# Fitting a minibinder to an Hsp90 ATPase activator homologue domain

A surface that mixes aromatic rings, methionines and charged groups poses an awkward chemical problem. A binder has to cover the greasy parts closely while giving any polar group it buries a partner to replace the water it loses. The surface here belongs to an Activator of Hsp90 ATPase homologue 1/2-like C-terminal domain-containing protein from an uncultured bacterium.

Target sequence: MWKMFIDKKVEINAPSSKVWDVITKNEYTKEWTSWFGSDVTVVSDWKLDSPVLWKTPDWKVDVEGNVTKVEPWKFLRYTVFDVGSGRYDVDEDDGVTFELSEKEGKTQLHMMHGDFWIMADGKKYYDMTEKSWDIILPKIKELAEK

The starting design is a helical minibinder of 83 residues: MSAEEFLEELRELIEEVEEVDEDDDEGFDRLIRKVRLFLTFEPFFRPVYRGSPEYEEILRLFKRLRDRFRERVARYRRRRRRR

Predicted complex (target, then binder):
């Protein structure tokens, strides 16, 4: 069975509690999500099944996913689709995953995003999204290390 | 994909939105799925081009795509309900 997932690992000189805050707290997320657009924020209470909202006031269109797995300071997975589109028949690993592994006060951030194999024109979206993460992951690292 | 190639892709998609036949339900529904998917990924496209000279035009075309798509879909749905 073929799957197509973006898979990136970043070493961050900060404890996992700080990396978690950068990924989940609005004071940090607004900084790195601003690379998607100055008016873009990602909002969630990050509890299992809770919505994950991509807020874009100028668009007046909500892009919404939901948290599918969460273990504070260790693991977060959420979907990134609007409600009612393209989410039928997805596997448990679908969406964006952040896994944190701390050793000696440093954190490995393991980011996965997919599955692009099941999408129409998925290779195109994979290539573009991968380039985007190559820009965004260093911003996350920079914020966490401050 | 170069910024110029991406601009051409945006222009082509806008043209598809403008040209779709409101009486062709299958064709219109396919376009809805295609454009919704594309727009879902807009936040991930923007960082790739943010430093390019084409960036402002890319943003303008995204806005035009969203505006035209929203308008065309609303009209199509009203028309379809009446049938």
């Amino acid at each position: 069975m073929w799957k197509m997932f973006i898979d990136k690992k970043v070493e961050i000189n900060a404890p996992s509690s700080k990396v978690w805050d950068v990924i989940t707290k609005n004071e940090y997320t607004k900084e790195w999500t601003s690379w998607f657009g100055s008016d873009v924020t990602v909002v969630s209470d990050w509890k299992l099944d809770s919505p994950v909202l991509w807020k874009t006031p100028d668009w007046k269109v909500d892009v919404e996913g939901n948290v599918t797995k969460v273990e504070p300071w260790k693991f977060l997975r959420y979907t990134v689709f609007d409600v009612g589109s393209g989410r039928y028949d997805v596997d448990e690993d679908d969406g964006v995953t952040f896994e944190l592994s701390e050793k000696e006060g440093k954190t490995q951030l393991h980011m996965m995003h997919g599955d692009f194999w099941i999408m129409a024109d998925g290779k195109k979206y994979y290539d573009m999204t991968e380039k985007s993460w190559d820009i965004i992951l260093p911003k996350i690292k920079e914020l966490a290390e401050k | 994909m170069s910024a110029e190639e991406f601009l051409e892709e945006l222009r082509e998609l806008i043209e598809e939105v403008e040209e779709v036949d409101e009486d062709d339900d299958e064709g219109f529904d396919r376009l809805i799925r295609k454009v919704r998917l594309f727009l879902t990924f807009e936040p991930f496209f923007r960082p790739v081009y943010r430093g390019s000279p084409e960036y402002e035009e890319i943003l303008r075309l995204f806005k035009r795509l969203r505006d035209r798509f929203r308008e065309r879909v609303a009209r199509y749905r009203r028309r379809r309900r009446r049938r």

Every structure and binding change described here is computed from modeled interfaces, and none is measured. The binder's second helix makes most of the starting contacts, lying against the target's F36, W54, Y125, M128 and their neighbors. Each round swaps binder residues in the template, meaning the best design so far, and is judged against it.

## Round 1: R46L

The modeled complex suggests that R46L greatly loosens binding. In the template, R46 on the second helix rests against the target's F36. Leucine might seem a natural partner for that ring, but the variant has no reliable pose. Arginine's reach or charge may matter here, and it stays.

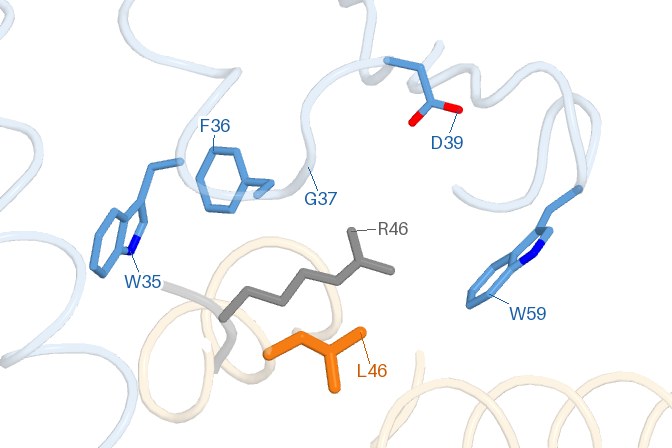
R46L near the target's W35, F36 and D39, with the old side chain gray, the new one orange and target residues blue. Each close-up shows one of several predicted models, with close polar atoms joined by dashes; the text goes by what most predictions agree on, which may be fewer bonds.

## Round 2: P47V and Y49F

When you put P47V and Y49F into the binder, predicted affinity rises. Valine keeps proline's contacts with the target's F36, S132 and I135 and also reaches W35 and I136. Position 49 lies on the target's M128 with or without its hydroxyl. Elsewhere, binder T40 meets the target's F81, while binder F44 loses a backbone hydrogen bond to the target's S132.

Fuller coverage of a nonpolar patch by valine is a plausible explanation, though neither swap is tested alone. Both enter the template.

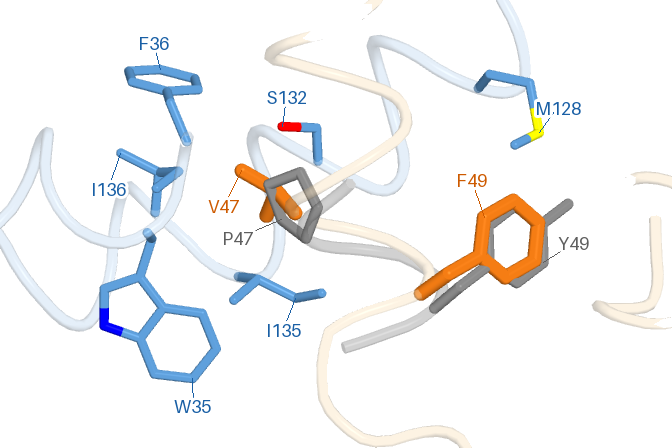
P47V and Y49F with the target's W35, F36, M128, I135 and I136.

## Round 3: M1F

M1F likely makes the design a looser binder than the template. The methionine in the N-terminal loop touches the target's K124, and phenylalanine adds M128. Farther off, binder R36 gains contact with the target's S85 and Y88 but loses its salt bridge to D82. These mixed changes offer no clear explanation, and M1 is retained.

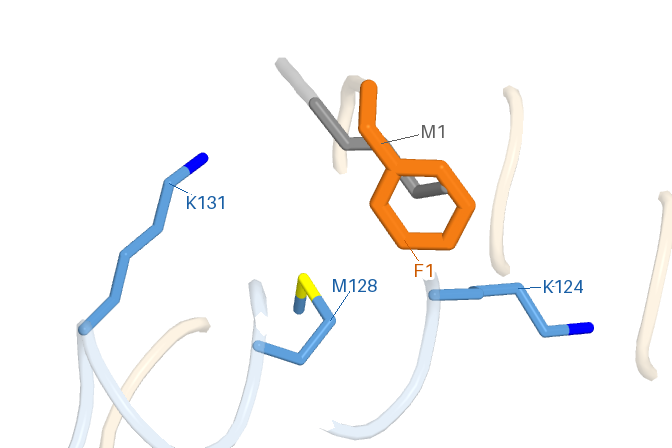
M1F beside the target's K124, M128 and K131.

## Round 4: F44V

Assuming the binder acquires F44V, the complex is expected to be far less stable. F44, on the second helix, sits in a pocket formed by the target's F36, W54, H113, T129, S132 and W133. With valine, the model cannot place the binder convincingly. So short a side chain probably cannot fill a space suited to a flat ring, and F44 stays.

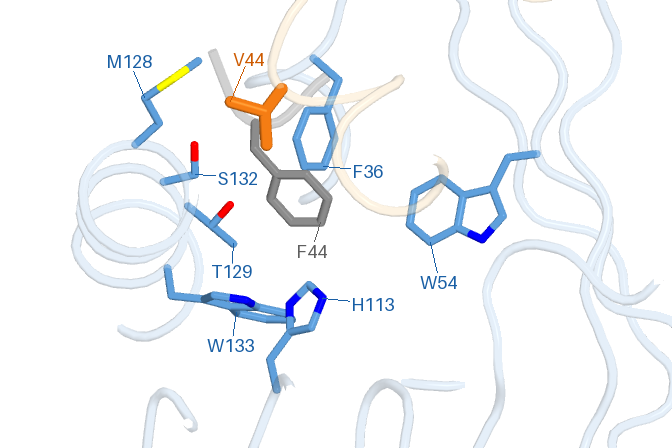
F44V among the target's F36, W54, H113 and W133.

## Round 5: F44M and V47A

Modeling suggests that F44M with V47A weakens binding sharply, leaving no dependable pose. Methionine replaces the ring in the pocket with a flexible chain, while alanine shortens the side chain that reaches the target's W35 and I136. Either could be responsible, and neither is kept.

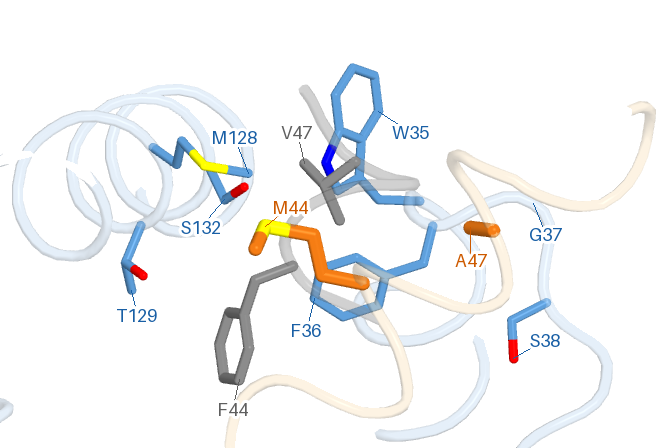
F44M and V47A near the target's W35, F36, T129 and S132.

## Round 6: F41W

With F41W in the binder, predicted affinity falls steeply. F41 on the second helix nestles against the target's F116, M119 and Y125, whereas the tryptophan variant finds no trustworthy placement. Both residues are aromatic, so the patch may be selective for size and shape. The template keeps F41.

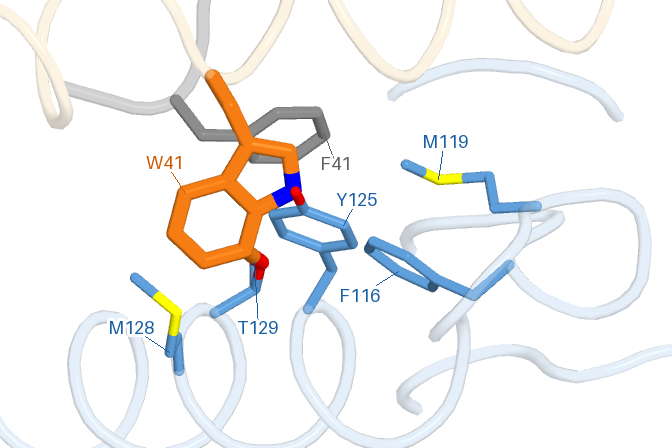
F41W next to the target's F116, M119 and Y125.

## Round 7: E9G and R46K

E9G and R46K together likely make a much looser binder. In the template, E9 on the first helix forms a salt bridge with the target's K124, and R46 now pairs with the target's D39 as well as touching F36. Glycine removes the acid and tends to destabilize helices, while lysine keeps the charge but lacks arginine's flat guanidinium group. No credible pose emerges to separate these effects, and both swaps are dropped.

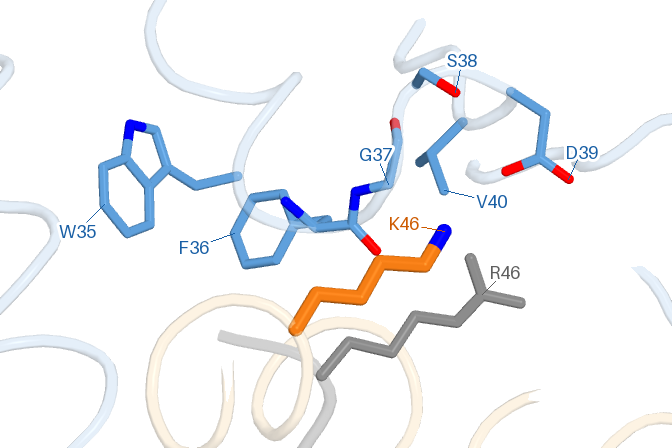
R46K near the target's F36 and D39, with the variant laid onto the earlier design's pose.

## Round 8: P43G

Should the binder acquire P43G, the complex is predicted to be much less stable. P43 in the second helix presses its ring against the target's F36, W54 and W59. The glycine variant cannot be docked with confidence, perhaps because it gives up both that nonpolar surface and proline's backbone restraint. Proline remains.

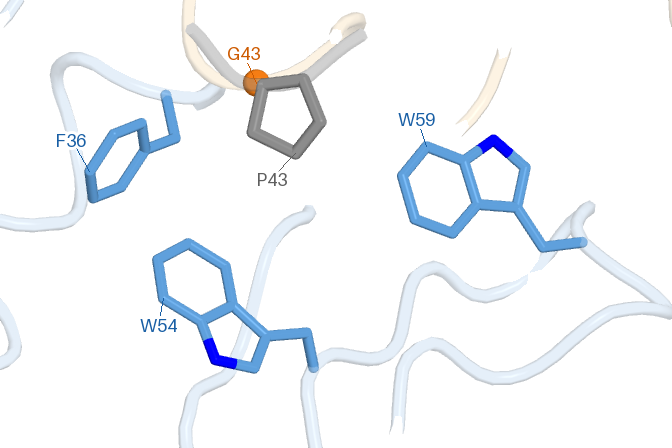
P43G by the target's F36, W54 and W59, with the variant superimposed on the earlier design's pose.

## Round 9: F38E

The modeled complex suggests that F38E tightens binding. Phenylalanine at this second-helix position simply leans on the target's Y125. Glutamate hydrogen-bonds to that tyrosine and forms a salt bridge with the target's K124. Binder F45 also gains contact with K124, and binder R70 pairs with the target's D62.

A lysine amine and a tyrosine hydroxyl are both good partners for a carboxylate, which probably explains why an acid suits this spot better than a ring. E38 joins the template.

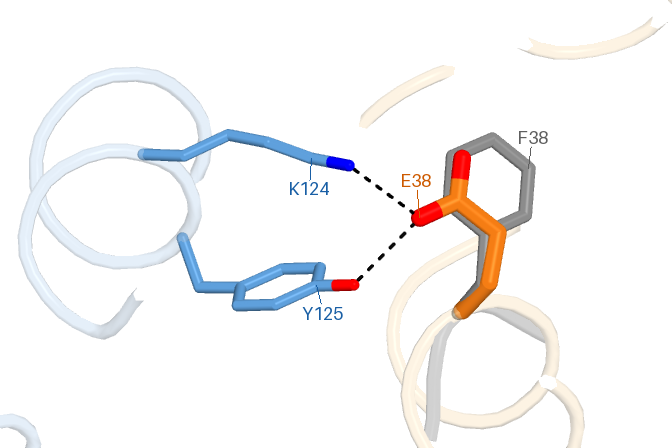
F38E facing the target's K124 and Y125.

## Round 10: E9W and R50T

When you introduce E9W and R50T, computed affinity drops a long way. Tryptophan lies against the target's K124 but cannot replace the salt bridge made by E9. R50, on the second helix, rests on the target's W35 and hydrogen-bonds to the backbone of S34 and W35, whereas the shorter threonine makes no lasting contact. Both polar losses could contribute, and the template is unchanged.

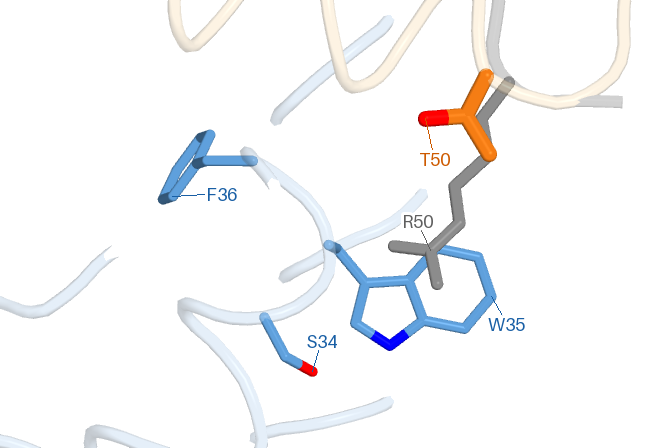
R50T alongside the target's S34, W35 and F36.

## Round 11: L37F and F44I

L37F with F44I likely leaves the binder far looser. Position 37 on the second helix touches the target's M119 and Y125 as either residue. Isoleucine at 44 keeps the target's F36, T129 and S132 and picks up M128, but no longer reaches H113 or W133. Binder R46 shifts from the target's D39 to D58, and binder R70 loses its bridge to D62.

An incompletely filled pocket would agree with the F44V result, although L37F may share the cost. Neither swap goes forward.

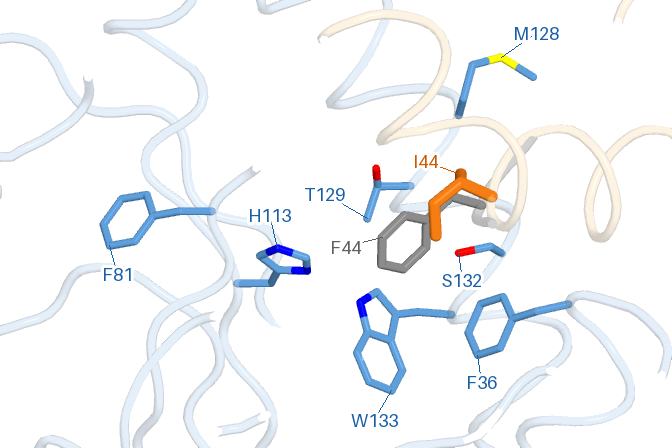
F44I with the target's F36, H113, M128 and W133.

## Round 12: L37I and V47A

Assuming the binder takes on L37I and V47A, the modeled complex becomes less stable. Isoleucine holds the target's Y125 but lets go of M119. Alanine keeps the target's F36 and S132 but loses W35, I135 and I136. Binder T40 and P43 gain contacts with the target's V63 and V40, respectively, which apparently do not make up for the thinner packing. L37 and V47 both stay.

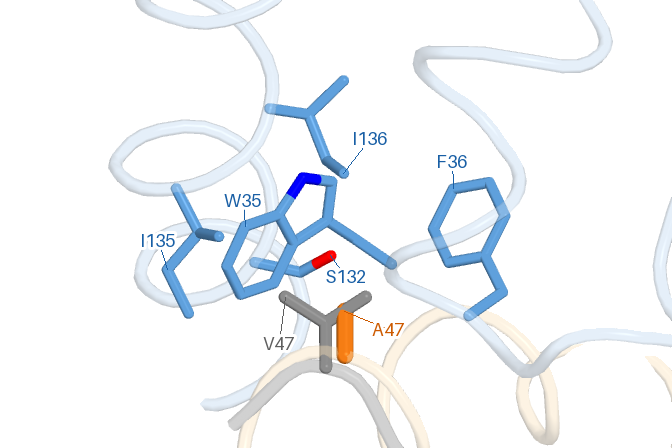
V47A beside the target's W35, F36, I135 and I136.

## Round 13: R36G

The model indicates that R36G strengthens binding. By now, R36 on the binder's second helix only rests against the target's G84, and glycine merely grazes D82 and S85. The gains appear nearby: binder I32 meets the target's S85, binder L39 meets D82, and binder T40 hydrogen-bonds to the D82 backbone. Binder F45 loses contact with the target's K124.

Removing a long side chain may let the helix settle closer to this part of the target. G36 is carried forward.

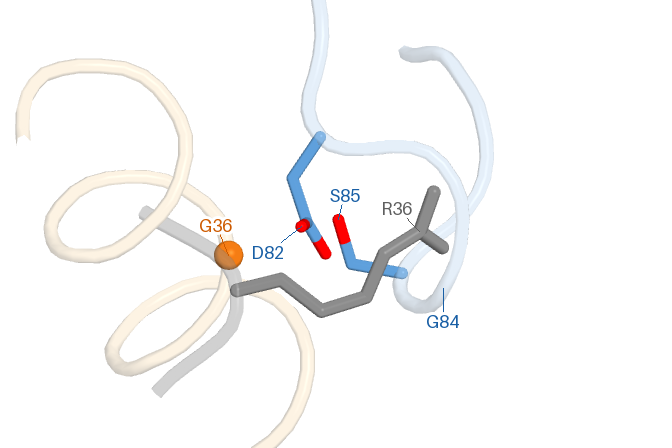
R36G opposite the target's D82, G84 and S85.

## Round 14: E9R and F45Q

Put E9R and F45Q into the binder, and predicted affinity falls heavily. Arginine replaces the salt bridge to the target's K124 with a close approach of like charges. On the second helix, glutamine keeps F45's contact with the target's M128 but loses Y125, and binder V48 slips off the target's S132. Repulsion and lost aromatic packing are both plausible causes, and the pair is set aside.

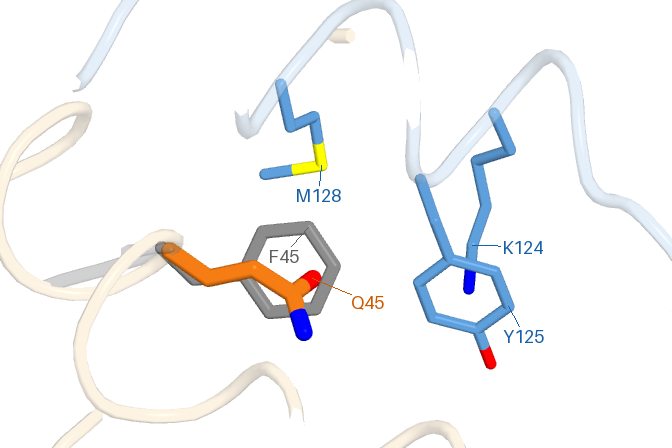
F45Q near the target's K124, Y125 and M128.

## Round 15: P43E and F44Y

P43E and F44Y likely produce a much looser binder, with no pose that can be trusted. Glutamate introduces charge where proline meets the target's F36 and W54, and tyrosine adds a hydroxyl to the ring that occupies the adjoining pocket. Burying either group could be costly, but this round cannot tell them apart. The template stands.

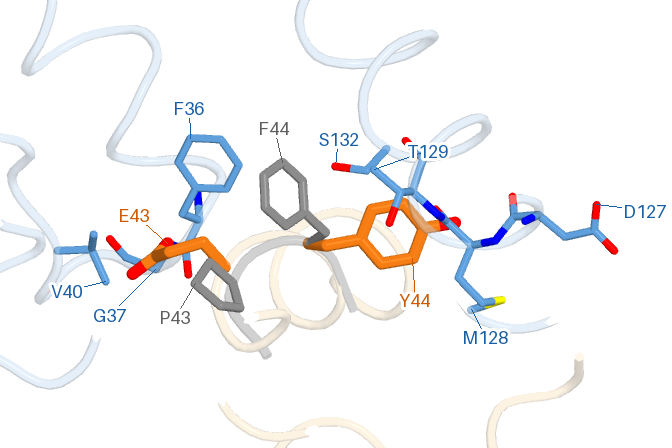
P43E and F44Y near the target's F36, V40, T129 and S132, with the variant overlaid on the earlier design's pose.

## Round 16: F69Y

If the binder acquires F69Y, the complex is expected to be about as stable as before. F69 on the third helix touches the target's S85, and tyrosine hydrogen-bonds to it instead. The new bond may only replace one that the hydroxyls could make with water. F69 is kept.

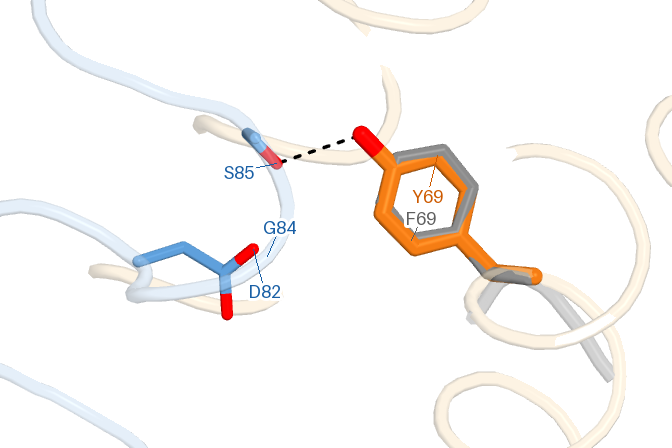
F69Y by the target's D82, G84 and S85.

## Round 17: F41L

The modeled complex points to looser binding with F41L. Leucine retains the target's Y125 but loses F116 and M119, and the binder's R46 and R70 lose salt bridges to the target's D39 and D82, respectively. With the smaller leucine and the larger tryptophan both ranking lower, phenylalanine appears to be the closest fit of the three. It stays.

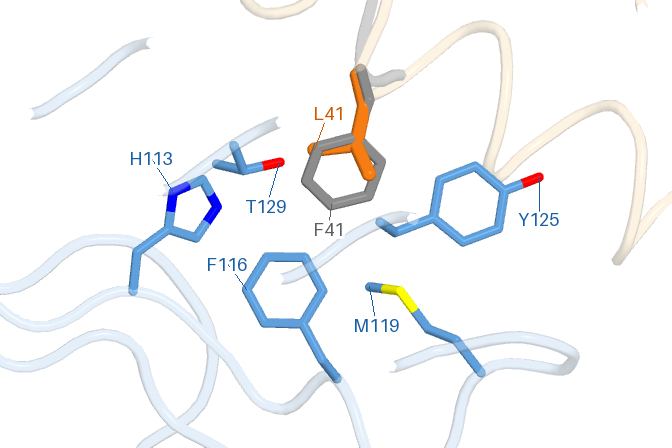
F41L with the target's F116, M119 and Y125.

## Round 18: P43E

When P43E goes into the binder alone, predicted affinity falls sharply. Glutamate touches the target's F36 and V40 but loses W54, as does the neighboring binder residue F44. The carboxylate gains no charged partner. Taken with P43G, this suggests that proline's compact, nonpolar ring matters both for its own packing and for seating F44. The swap is discarded.

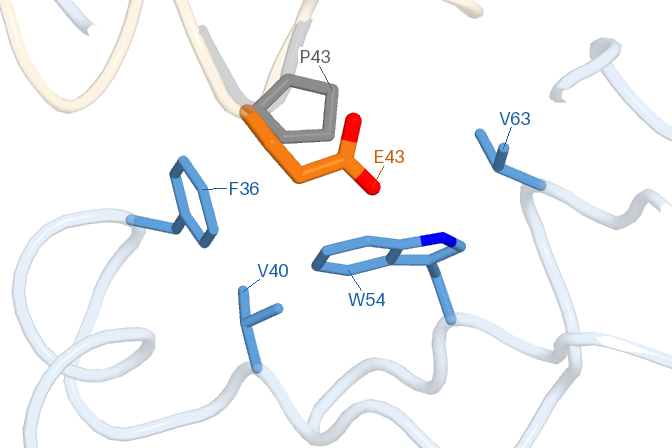
P43E among the target's F36, V40 and W54.

## Round 19: F41K and R77K

F41K with R77K likely makes the binder far looser, and no reliable pose is found. Lysine at 41 replaces the ring that covers the target's F116, M119 and Y125 with a flexible, charged chain. R77 on the third helix only skims the target's G84, S85 and G86. The other swaps at 41 make F41K the likelier cause, though it is not isolated here. Neither is adopted.

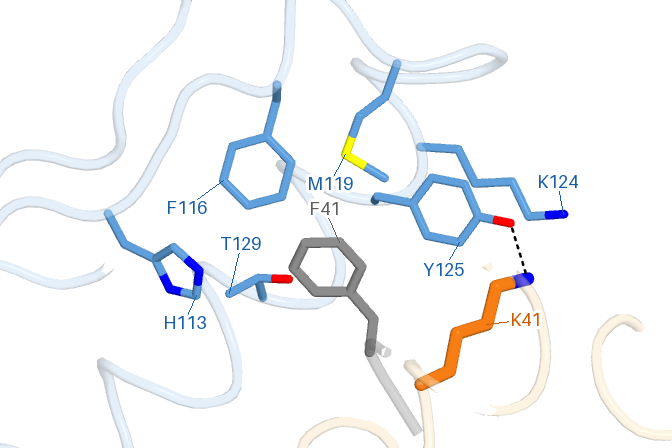
F41K near the target's F116, M119, K124 and Y125.

## The resulting design

The best design is the template from round 13, carrying R36G, F38E, P47V and Y49F. It is predicted to bind far better than the start, with a confidently modeled interface.

Final sequence: MSAEEFLEELRELIEEVEEVDEDDDEGFDRLIRKVGLELTFEPFFRVVFRGSPEYEEILRLFKRLRDRFRERVARYRRRRRRR

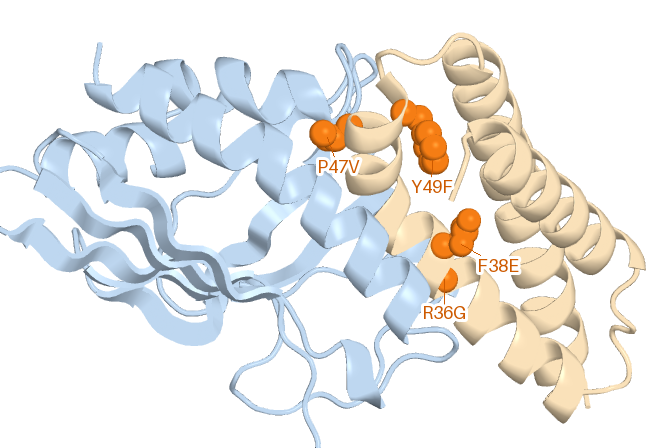
The whole final complex, with the target pale blue, the binder pale orange and side chains that differ from the start shown as orange spheres.

## What this target wants from a binder

The predictions favor a closely fitted nonpolar core on the binder's second helix. F44 occupies the pocket lined by the target's F36, W54, H113 and W133, F41 covers the target's F116, M119 and Y125, and P43 sits against F36 and W54. Each of these binder residues has single-swap evidence behind it. Support for L37, F45, V47 and F49 as surrounding nonpolar packing comes only from paired swaps.

Around that core, the predictions favor polar groups with specific partners. Binder E38 suits the target's K124 and Y125, and binder R46 spans the target's F36 and D39. The binder's E9, paired with K124, and R50, reaching the backbone of S34 and W35, also look worth keeping, though neither is changed alone. Glycine is preferred to arginine at binder position 36, apparently because it leaves room near the target's D82 and S85.

The modeled outcomes argue against resizing the rings at 41 and 44, putting glycine or an acid at 43, or placing positive charge beside the target's K124. An added contact is not enough by itself, since more packing at binder position 1 and a new hydrogen bond at 69 bring no predicted gain.